An aspartate sits near the end of a strand in the target, a bacterial 2-hydroxyacyl-CoA dehydratase, just before a short loop leads into a helix. This stretch is the site for an 87-residue helical minibinder.

Target sequence: MNKKIGFTCAYTPVPLIEAAGFSPYRIFPDSKAPDHAGHLLHDNLCPHVKKVLDRALADDLPDLEGMVFINSCDAMRRLADAWQETRPDDKIILIDLPSGISRLSLDFLSKEYERLCKTLFKWNNKSFSFQKVTDKIDTWNRLSASVKKIEKTMSRDYFPGMASGLQHIINTAATDSTDKALSMAQNKIEPEGSDKKGLAPVFVFGNLLFDPMVFDLFEEWNVHVSGSDFCTTSRFITPVDTKAGDNIFRSLAVSYFDQTSCARTMDTAKPGSIAQRIATQAKKSNAKGVIGFTLKFCDPYLARVPMIRQALQKESIPFLMLEGDCTKGSMGQQQTRIEAFTEMLGV

Starting binder sequence: SFEELFEKVEELFDNEEFRNVFLQNFGLFLKYKFGIKEDAWKIKEKLLKLYEKDKEKLFEFIREMLEKGNFKKFVEFMEELVKEFQQ

Modelled complex:
């Protein structure tokens, strides 16, 4: 059984973790643990970061060889510091994520990914192997192709349980192995035919959606999730174009930065680019409506909501913006508004 | 010219977003061009403290490091960033 490397952010290149001989373990902000983080972090910090620290403080994690942090915001830097204080035996690396879109930003991210790669191999007492990196990227790309095929099927038609099944596959790649996730994706997960008609095709977006059971709740509430934009769904399994840069680390940087941009790292001088991306993806997914989820504090979508609404209005796509996380424990509060929204769509 | 570009950078530094983007990338520049073994965000934090105490000393430091580094790519980044924030 391989030792595990913990991470939290979709900008973390899982193929590098696996090439070094580790298993990935993405730490989701699952709130099973008591609120210990309140003693170490300010109350107004991102709830997701606090919940990740809560899991560490409550020993709600497997044994980790080390942690990979992505410096995407101040809360992540404070998380890394608190982690080192409370788990001093864990090895830690912080990847300095450049801000803004530029060729220099990609050069720096390339160098940061190279440093990550070398560090991971060193942590496992192994010599760097270009071939192992290339092999794991190939497996990741095969998984990405399978996931895209499933997403395309979902964008065209509703199959009961398919969205939840897809999330199980994605979570397996995040917390176990790319090989296991690929094997799961290659098996038929299509449900048997369904007489259930009238589910509204809806595009959903927000900070995090990781619990497969939330997709089951959407189906119960007559939502066909025809597409999504979360760093735990569509943006996580982004293929790596090995020809995008003049070396493998630059190819990783281009692939992860340009194609998987999350709202936290998106060009903040051009907030309309997020709005245009959401509108384009909603159209491509054949969505009749869009549901967005925001959190207070550290929520990159909140300031962009007016432009998102405007872009969707231009496309005649109804938009429902909800405040809350996408967890099973909190989704019940949204049921009435989501069901009213699907009735309005007239499916 | 570089001097005209740098004046625009100085003017835009009052914008907190511009300042944070600039200094994060400048910290990475220092880290990789001069081999500083420190996380770029910690370098950025020190530079922010200097900015708060003495803006002119920070700008002199930035100018000096860009001259010593002769780093054409960072100047190109500066041009792109200024253009982005002037829109």
């Amino acid at each position: 059984m391989n030792k595990k490397i913990g991470f939290t952010c979709a900008y973390t290149p899982v193929p590098l973790i696996e090439a070094a001989g580790f298993s990935p373990y993405r730490i989701f902000p699952d709130s099973k643990a008591p609120d210990h983080a309140g003693h170490l972090l300010h109350d107004n910090l991102c709830p997701h970061v606090k919940k990740v620290l809560d899991r560490a403080l409550a020993d709600d994690l497997p044994d980790l060889e080390g942690m990979v942090f992505i410096n995407s915001c101040d809360a992540m830097r404070r998380l890394a510091d608190a982690w080192q204080e409370t788990r001093p035996d864990d090895k830690i690396i912080l990847i300095d994520l450049p801000s803004g879109i530029s060729r220099l930003s990609l050069d720096f991210l390339s160098k940061e990914y190279e440093r990550l790669c070398k560090t991971l191999f060193k942590w496992n007492n192994k010599s760097f192997s270009f071939q192992k990196v290339t092999d794991k990227i190939d497996t990741w790309n095969r998984l990405s192709a399978s996931v895209k095929k499933i997403e395309k099927t979902m964008s065209r038609d509703y199959f009961p349980g398919m969205a939840s099944g897809l999330q199980h596959i994605i979570n397996t790649a995040a917390t176990d192995s790319t090989d296991k996730a690929l094997s799961m994706a290659q098996n038929k997960i299509e449900p048997e035919g369904s007489d259930k008609k009238g589910l509204a095709p809806v595009f959903v977006f927000g900070n995090l959606l990781f619990d497969p059971m939330v997709f089951d709740l959407f189906e119960e509430w007559n939502v066909h999730v025809s597409g999504s934009d979360f760093c735990t769904t569509s943006r996580f399994i982004t293929p790596v174009d090995t020809k995008a840069g003049d070396n493998i680390f630059r190819s990783l940087a281009v692939s992860y930065f340009d194609q998987t941009s999350c709202a936290r790292t998106m060009d903040t001088a051009k907030p309309g680019s997020i709005a245009q991306r959401i509108a384009t993806q909603a159209k491509k997914s054949n969505a009749k409506g869009v549901i967005g989820f925001t959190l207070k504090f550290c929520d990159p979508y909140l300031a962009r909501v007016p432009m998102i609404r405007q872009a969707l209005q231009k496309e005649s796509i109804p938009f429902l913006m909800l405040e809350g996380d996408c967890t099973k424990g909190s989704m019940g509060q949204q049921q009435t508004r989501i069901e009213a929204f699907t009735e309005m769509l007239g499916v | 010219s570089f001097e005209e570009l740098f004046e625009k950078v100085e003017e835009l530094f009052d914008n907190e977003e511009f300042r944070n983007v600039f200094l994060q990338n400048f910290g990475l520049f220092l880290k990789y061009k001069f081999g500083i073994k420190e996380d770029a965000w910690k370098i950025k934090e020190k530079l922010l403290k200097l900015y708060e105490k003495d803006k002119e000393k920070l700008f002199e430091f930035i100018r000096e490091m860009l001259e010593k580094g002769n780093f054409k790519k960072f100047v190109e980044f500066m041009e792109e960033l200024v253009k982005e924030f002037q829109q």

All structures and binding changes here come from computational prediction, not from measurement.

In the starting model, the binder's second helix lies across the target's Asp96, the loop residues Pro98 and Ser99, and the helix bearing Phe108 and Glu112. Its third helix meets the strand, and its fifth covers the target's Leu104. Each candidate is compared with the parent, the best design up to that point.

## Candidate 1: position 28

Given p.Leu28Phe, predicted binding to the target rises. In the binder's second helix, Leu28 rests against the target's Asp96, Pro98, Phe108 and Glu112. Phenylalanine keeps these neighbours and also reaches Leu97. A broad, flat ring probably fills the space between the target's proline and phenylalanine more completely.

Nearby contacts shift too. The binder's Asn25 gains a hydrogen bond to Ser105 and its Trp41 settles against Asp96, while its Lys31 loses a salt bridge to Asp96, its Tyr32 a hydrogen bond to the Lys111 backbone, and its Asp39 a contact with Leu94. This candidate becomes the parent.

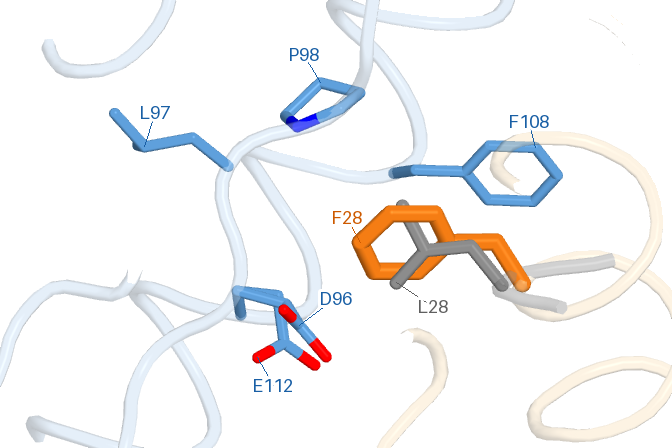
The p.Leu28Phe mutation beside Asp96, Leu97, Pro98, Phe108 and Glu112, with the old side chain gray, the new one orange and target residues blue. Here and below, any dashes link polar atoms that lie close in one sampled model; the text goes by what most predictions agree on, which may be fewer bonds.

## Candidate 2: position 32

On a first look, p.Tyr32Asn seems to hurt predicted binding badly. One turn beyond Phe28, the binder's Tyr32 lies against the target's Lys111 and hydrogen-bonds to Glu112. With asparagine, the model cannot place the binder reliably. Asparagine can form hydrogen bonds, but it probably lacks the reach and the ring surface to serve both target residues. Tyr32 stays.

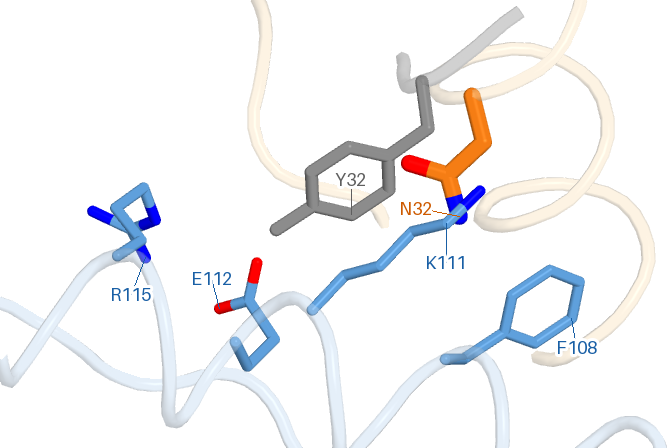
The p.Tyr32Asn mutation with the target's Phe108, Lys111, Glu112 and Arg115.

## Candidate 3: position 28

The change p.Phe28Ile is predicted to be strongly destabilizing for binding. The parent's ring spans the target from Asp96 and Pro98 to Phe108 and Glu112, whereas the isoleucine variant has no dependable docked arrangement. Since leucine supports a complex here, the loss of aromaticity cannot be the whole explanation. Isoleucine branches next to the backbone, which may suit both the helix and this hollow less well. Phe28 is retained.

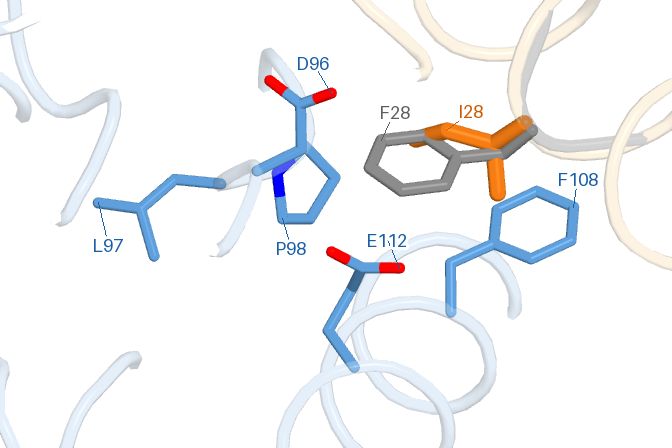
The p.Phe28Ile variant laid onto the parent's pose, with the target's Asp96, Leu97, Pro98, Phe108 and Glu112.

## Candidate 4: position 41

Under p.Trp41Gln, computed affinity moves sharply downward. Trp41, in the binder's third helix, covers the target's Asn71, Arg77, Leu94 and Asp96, and its backbone hydrogen-bonds to Asp96. Glutamine leaves the binding mode uncertain. It could in principle make the same backbone bond, so the likely loss is the large indole surface, which suits both a leucine and the flat face of an arginine. The parent is unchanged.

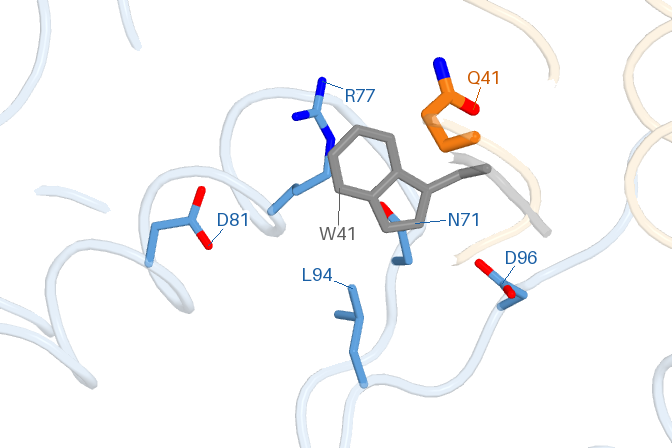
The p.Trp41Gln mutation with the target's Asn71, Arg77, Asp81, Leu94 and Asp96.

## Candidate 5: positions 40 and 73

With p.Ala40Gly/p.Lys73Val, modelled binding drops steeply. Gly40, in the binder's third helix, preserves alanine's backbone hydrogen bond to the target's Asp96. In the fifth helix, Val73 trades lysine's salt bridge with Asp107 for contact with Leu104. Around the target's Ser99, the binder's Val21 and Gln24 lose their packing, and Gln24 replaces Asn25 in bonding to the backbone.

Glycine and valine both favor helices less than the residues they replace, so either could unsettle the binder, but their effects cannot be separated. Neither is carried forward.

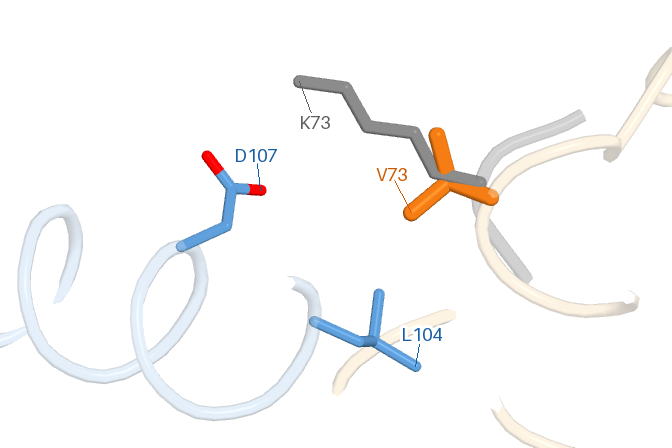
The p.Lys73Val mutation with the target's Leu104 and Asp107.

## Candidate 6: position 73

Taken alone, p.Lys73Phe appears to hurt predicted binding. The salt bridge to the target's Asp107 gives way to a ring lying against Arg103, and the binder's Phe71 loses contact with Leu104. A bulky hydrophobic group may be a poor match for this charged edge, although the contacts do not establish the cause. The parent stands.

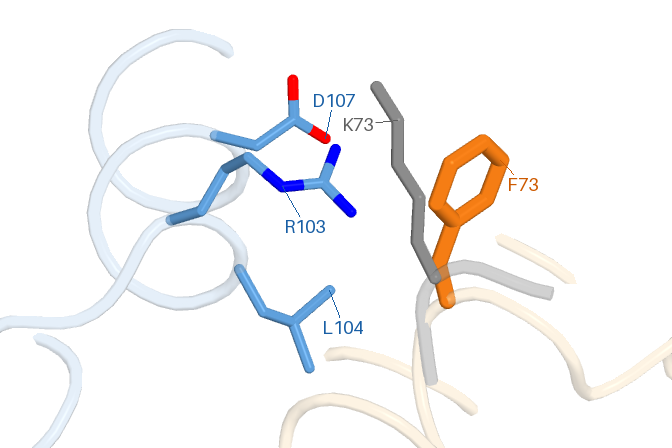
The p.Lys73Phe mutation with the target's Arg103, Leu104 and Asp107.

## Candidate 7: positions 29 and 73

The pair p.Phe29Leu/p.Lys73Glu is computed to be stabilizing for binding. Position 29, in the binder's second helix, only grazes the target's Phe108 with either side chain. Glu73 replaces the salt bridge to Asp107 with a pairing of like charges. The binder's Lys33 also comes near the target's Lys111, and its Phe71 leaves Leu104.

These contacts do not explain the gain, and neither mutation can be credited alone. The result does suggest that the salt bridge is dispensable, so its loss is unlikely to account fully for candidates 5 and 6. Both mutations enter the parent.

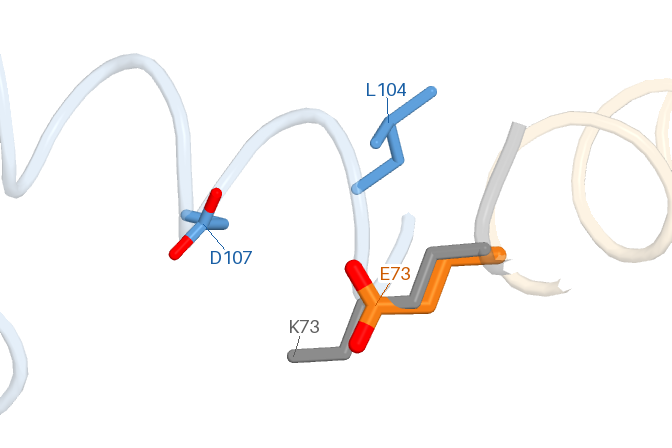
The p.Lys73Glu mutation with the target's Leu104 and Asp107.

## Candidate 8: position 85

Under p.Phe85Tyr, predicted affinity hardly moves. Near the end of the binder's fifth helix, Phe85 has no consistent contact with the target in this parent, and tyrosine merely brushes the target's Thr268. The added hydroxyl seems to find no useful partner. Phe85 remains.

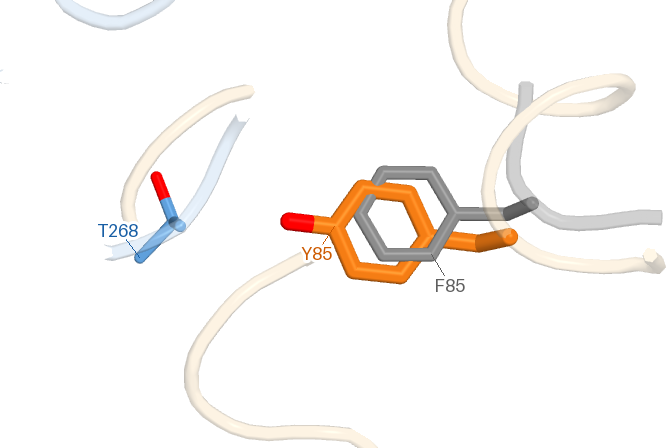
The p.Phe85Tyr mutation with the target's Thr268.

## Candidate 9: position 74

Given p.Phe74Tyr, modelled binding stays about level. Either ring, projecting from the binder's fifth helix, lies against the target's Leu104, and in the variant the binder's Phe77 also touches Ser102. The shared ring probably does the work, with the hydroxyl merely tolerated. The parent keeps Phe74.

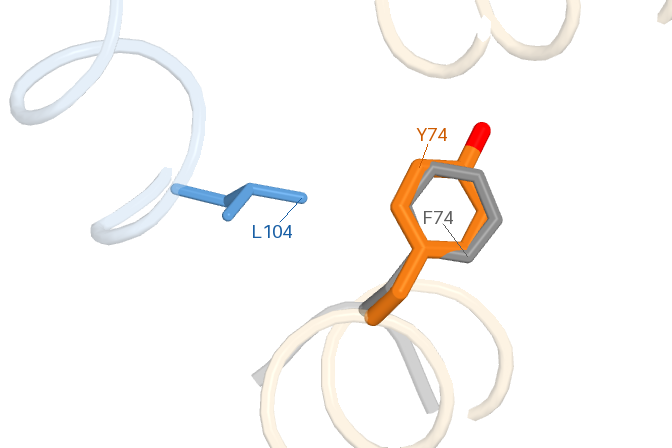
The p.Phe74Tyr mutation with the target's Leu104.

## Candidate 10: position 32

On inspection, p.Tyr32Trp seems to hurt predicted binding severely. Like tyrosine, tryptophan lies against the target's Lys111 and Glu112 and hydrogen-bonds to Glu112, and it extends to Arg115 as well. Nothing in these contacts accounts for the decline. Together with the asparagine result, it suggests that tyrosine's particular size and hydroxyl placement matter more than added surface. The mutation is set aside.

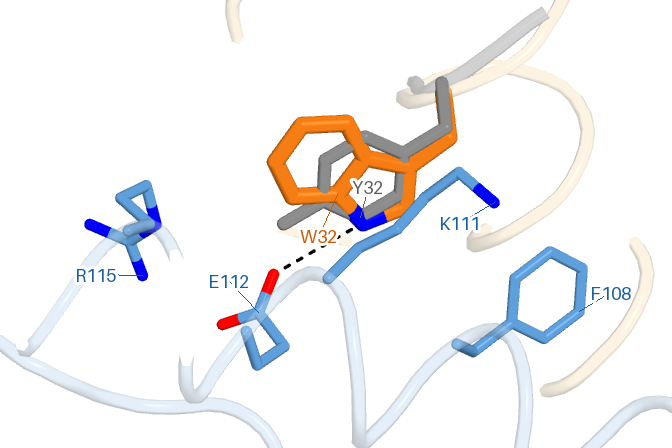
The p.Tyr32Trp mutation with the target's Phe108, Lys111, Glu112 and Arg115.

## Candidate 11: position 17

The change p.Glu17Ala is predicted to be roughly neutral for binding. Glu17, early in the binder's second helix, hydrogen-bonds to the target's Thr268 in the starting model but only skims it in the present parent. Alanine does likewise, so there is apparently little to lose. Glu17 stays.

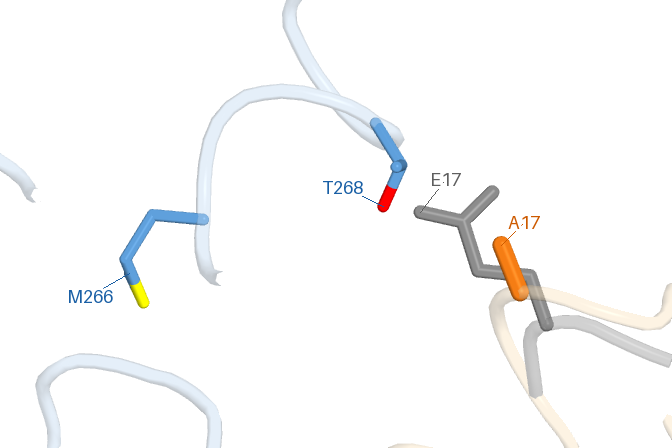
The p.Glu17Ala mutation with the target's Met266 and Thr268.

## Candidate 12: position 24

Under p.Gln24His, computed affinity moves upward. From the binder's second helix, Gln24 lies against the target's Pro98 and Ser99 and hydrogen-bonds to Ser99 and the Leu97 backbone. Histidine gives up the Leu97 bond, keeps the rest, and adds hydrogen bonds to Asp96 and the Ser99 backbone. The binder's Trp41 also regains contact with the target's Asn71.

A rigid ring with nitrogens able to donate or accept hydrogen bonds plausibly links the aspartate and the loop better than a flexible amide does. This candidate becomes the parent.

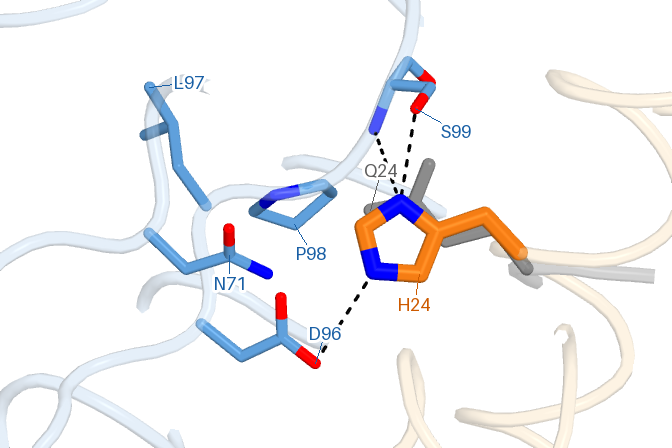
The p.Gln24His mutation with the target's Asn71, Asp96, Leu97, Pro98 and Ser99.

## Candidate 13: position 77

With p.Phe77Val, predicted binding drops markedly. Valine, in the binder's fifth helix, still touches the target's Leu104, as phenylalanine does. However, the binder's His24 loses its bond to the Ser99 backbone and its Glu84 leaves Ala269, although Asn25 gains a bond to Ser105. These scattered changes suggest that the large ring helps position the helices as well as covering the leucine. Phe77 is kept.

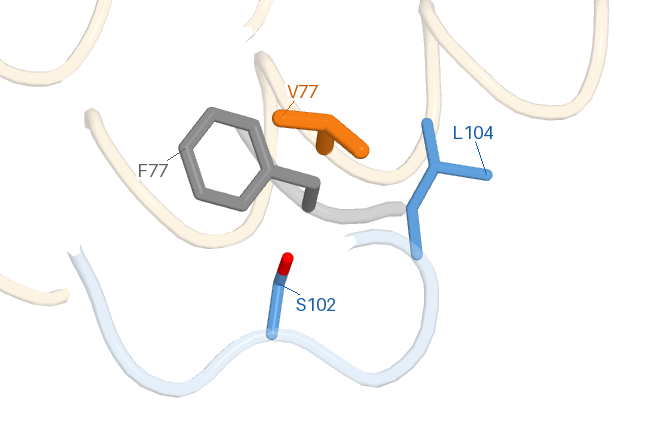
The p.Phe77Val mutation with the target's Ser102 and Leu104.

## Candidate 14: position 31

The mutation p.Lys31Glu appears very harmful to predicted binding. Lys31, in the binder's second helix, forms a salt bridge with the target's Glu112 despite the nearby positive charge of Arg115. Glutamate instead sets a negative charge beside Glu112 and makes no bridge to Arg115. The binder's Ala40 also loses its backbone bond to Asp96. Repulsion probably disturbs the central contacts here, and Lys31 is retained.

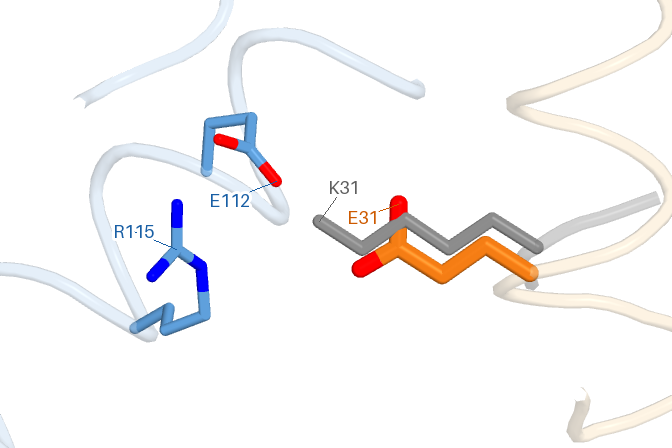
The p.Lys31Glu mutation with the target's Glu112 and Arg115.

## The resulting design

The best design is candidate 12, which carries p.Gln24His/p.Leu28Phe/p.Phe29Leu/p.Lys73Glu. Its interface is modelled with confidence, and its predicted binding is much better than that of the starting design.

Final binder sequence: SFEELFEKVEELFDNEEFRNVFLHNFGFLLKYKFGIKEDAWKIKEKLLKLYEKDKEKLFEFIREMLEKGNFKEFVEFMEELVKEFQQ

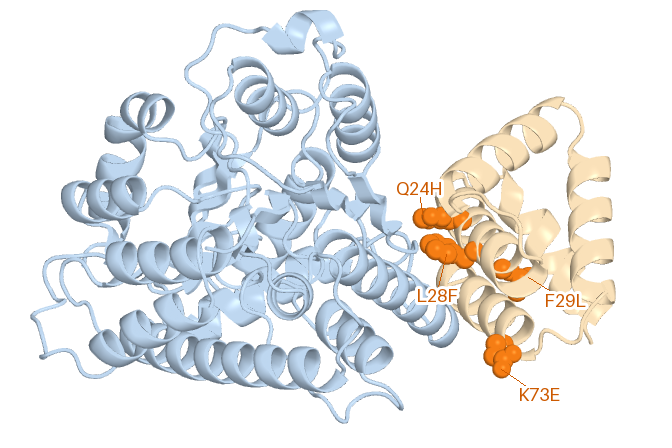
The final complex, with the target pale blue, the binder pale orange and side chains that differ from the start as orange spheres.

The predictions favor a binder that surrounds the target's Asp96 with rings and hydrogen bonds. They prefer phenylalanine at binder position 28, between Pro98 and Phe108, and histidine at 24, linking Asp96 to Ser99. Tryptophan at 41 covers the strand and Arg77, while the backbone at 40 and 41 bonds to Asp96. The target's Glu112 is best met by lysine at 31 and tyrosine at 32. Its Leu104 is covered by phenylalanine at 77 and by either phenylalanine or tyrosine at 74.

The same predictions argue against isoleucine at 28, a negative charge at 31, asparagine or tryptophan at 32, and shrinking the rings at 41 or 77. Peripheral positions 17 and 85 tolerate the changes tried. At 73, phenylalanine is disfavored, but a salt bridge to the target's Asp107 does not appear necessary.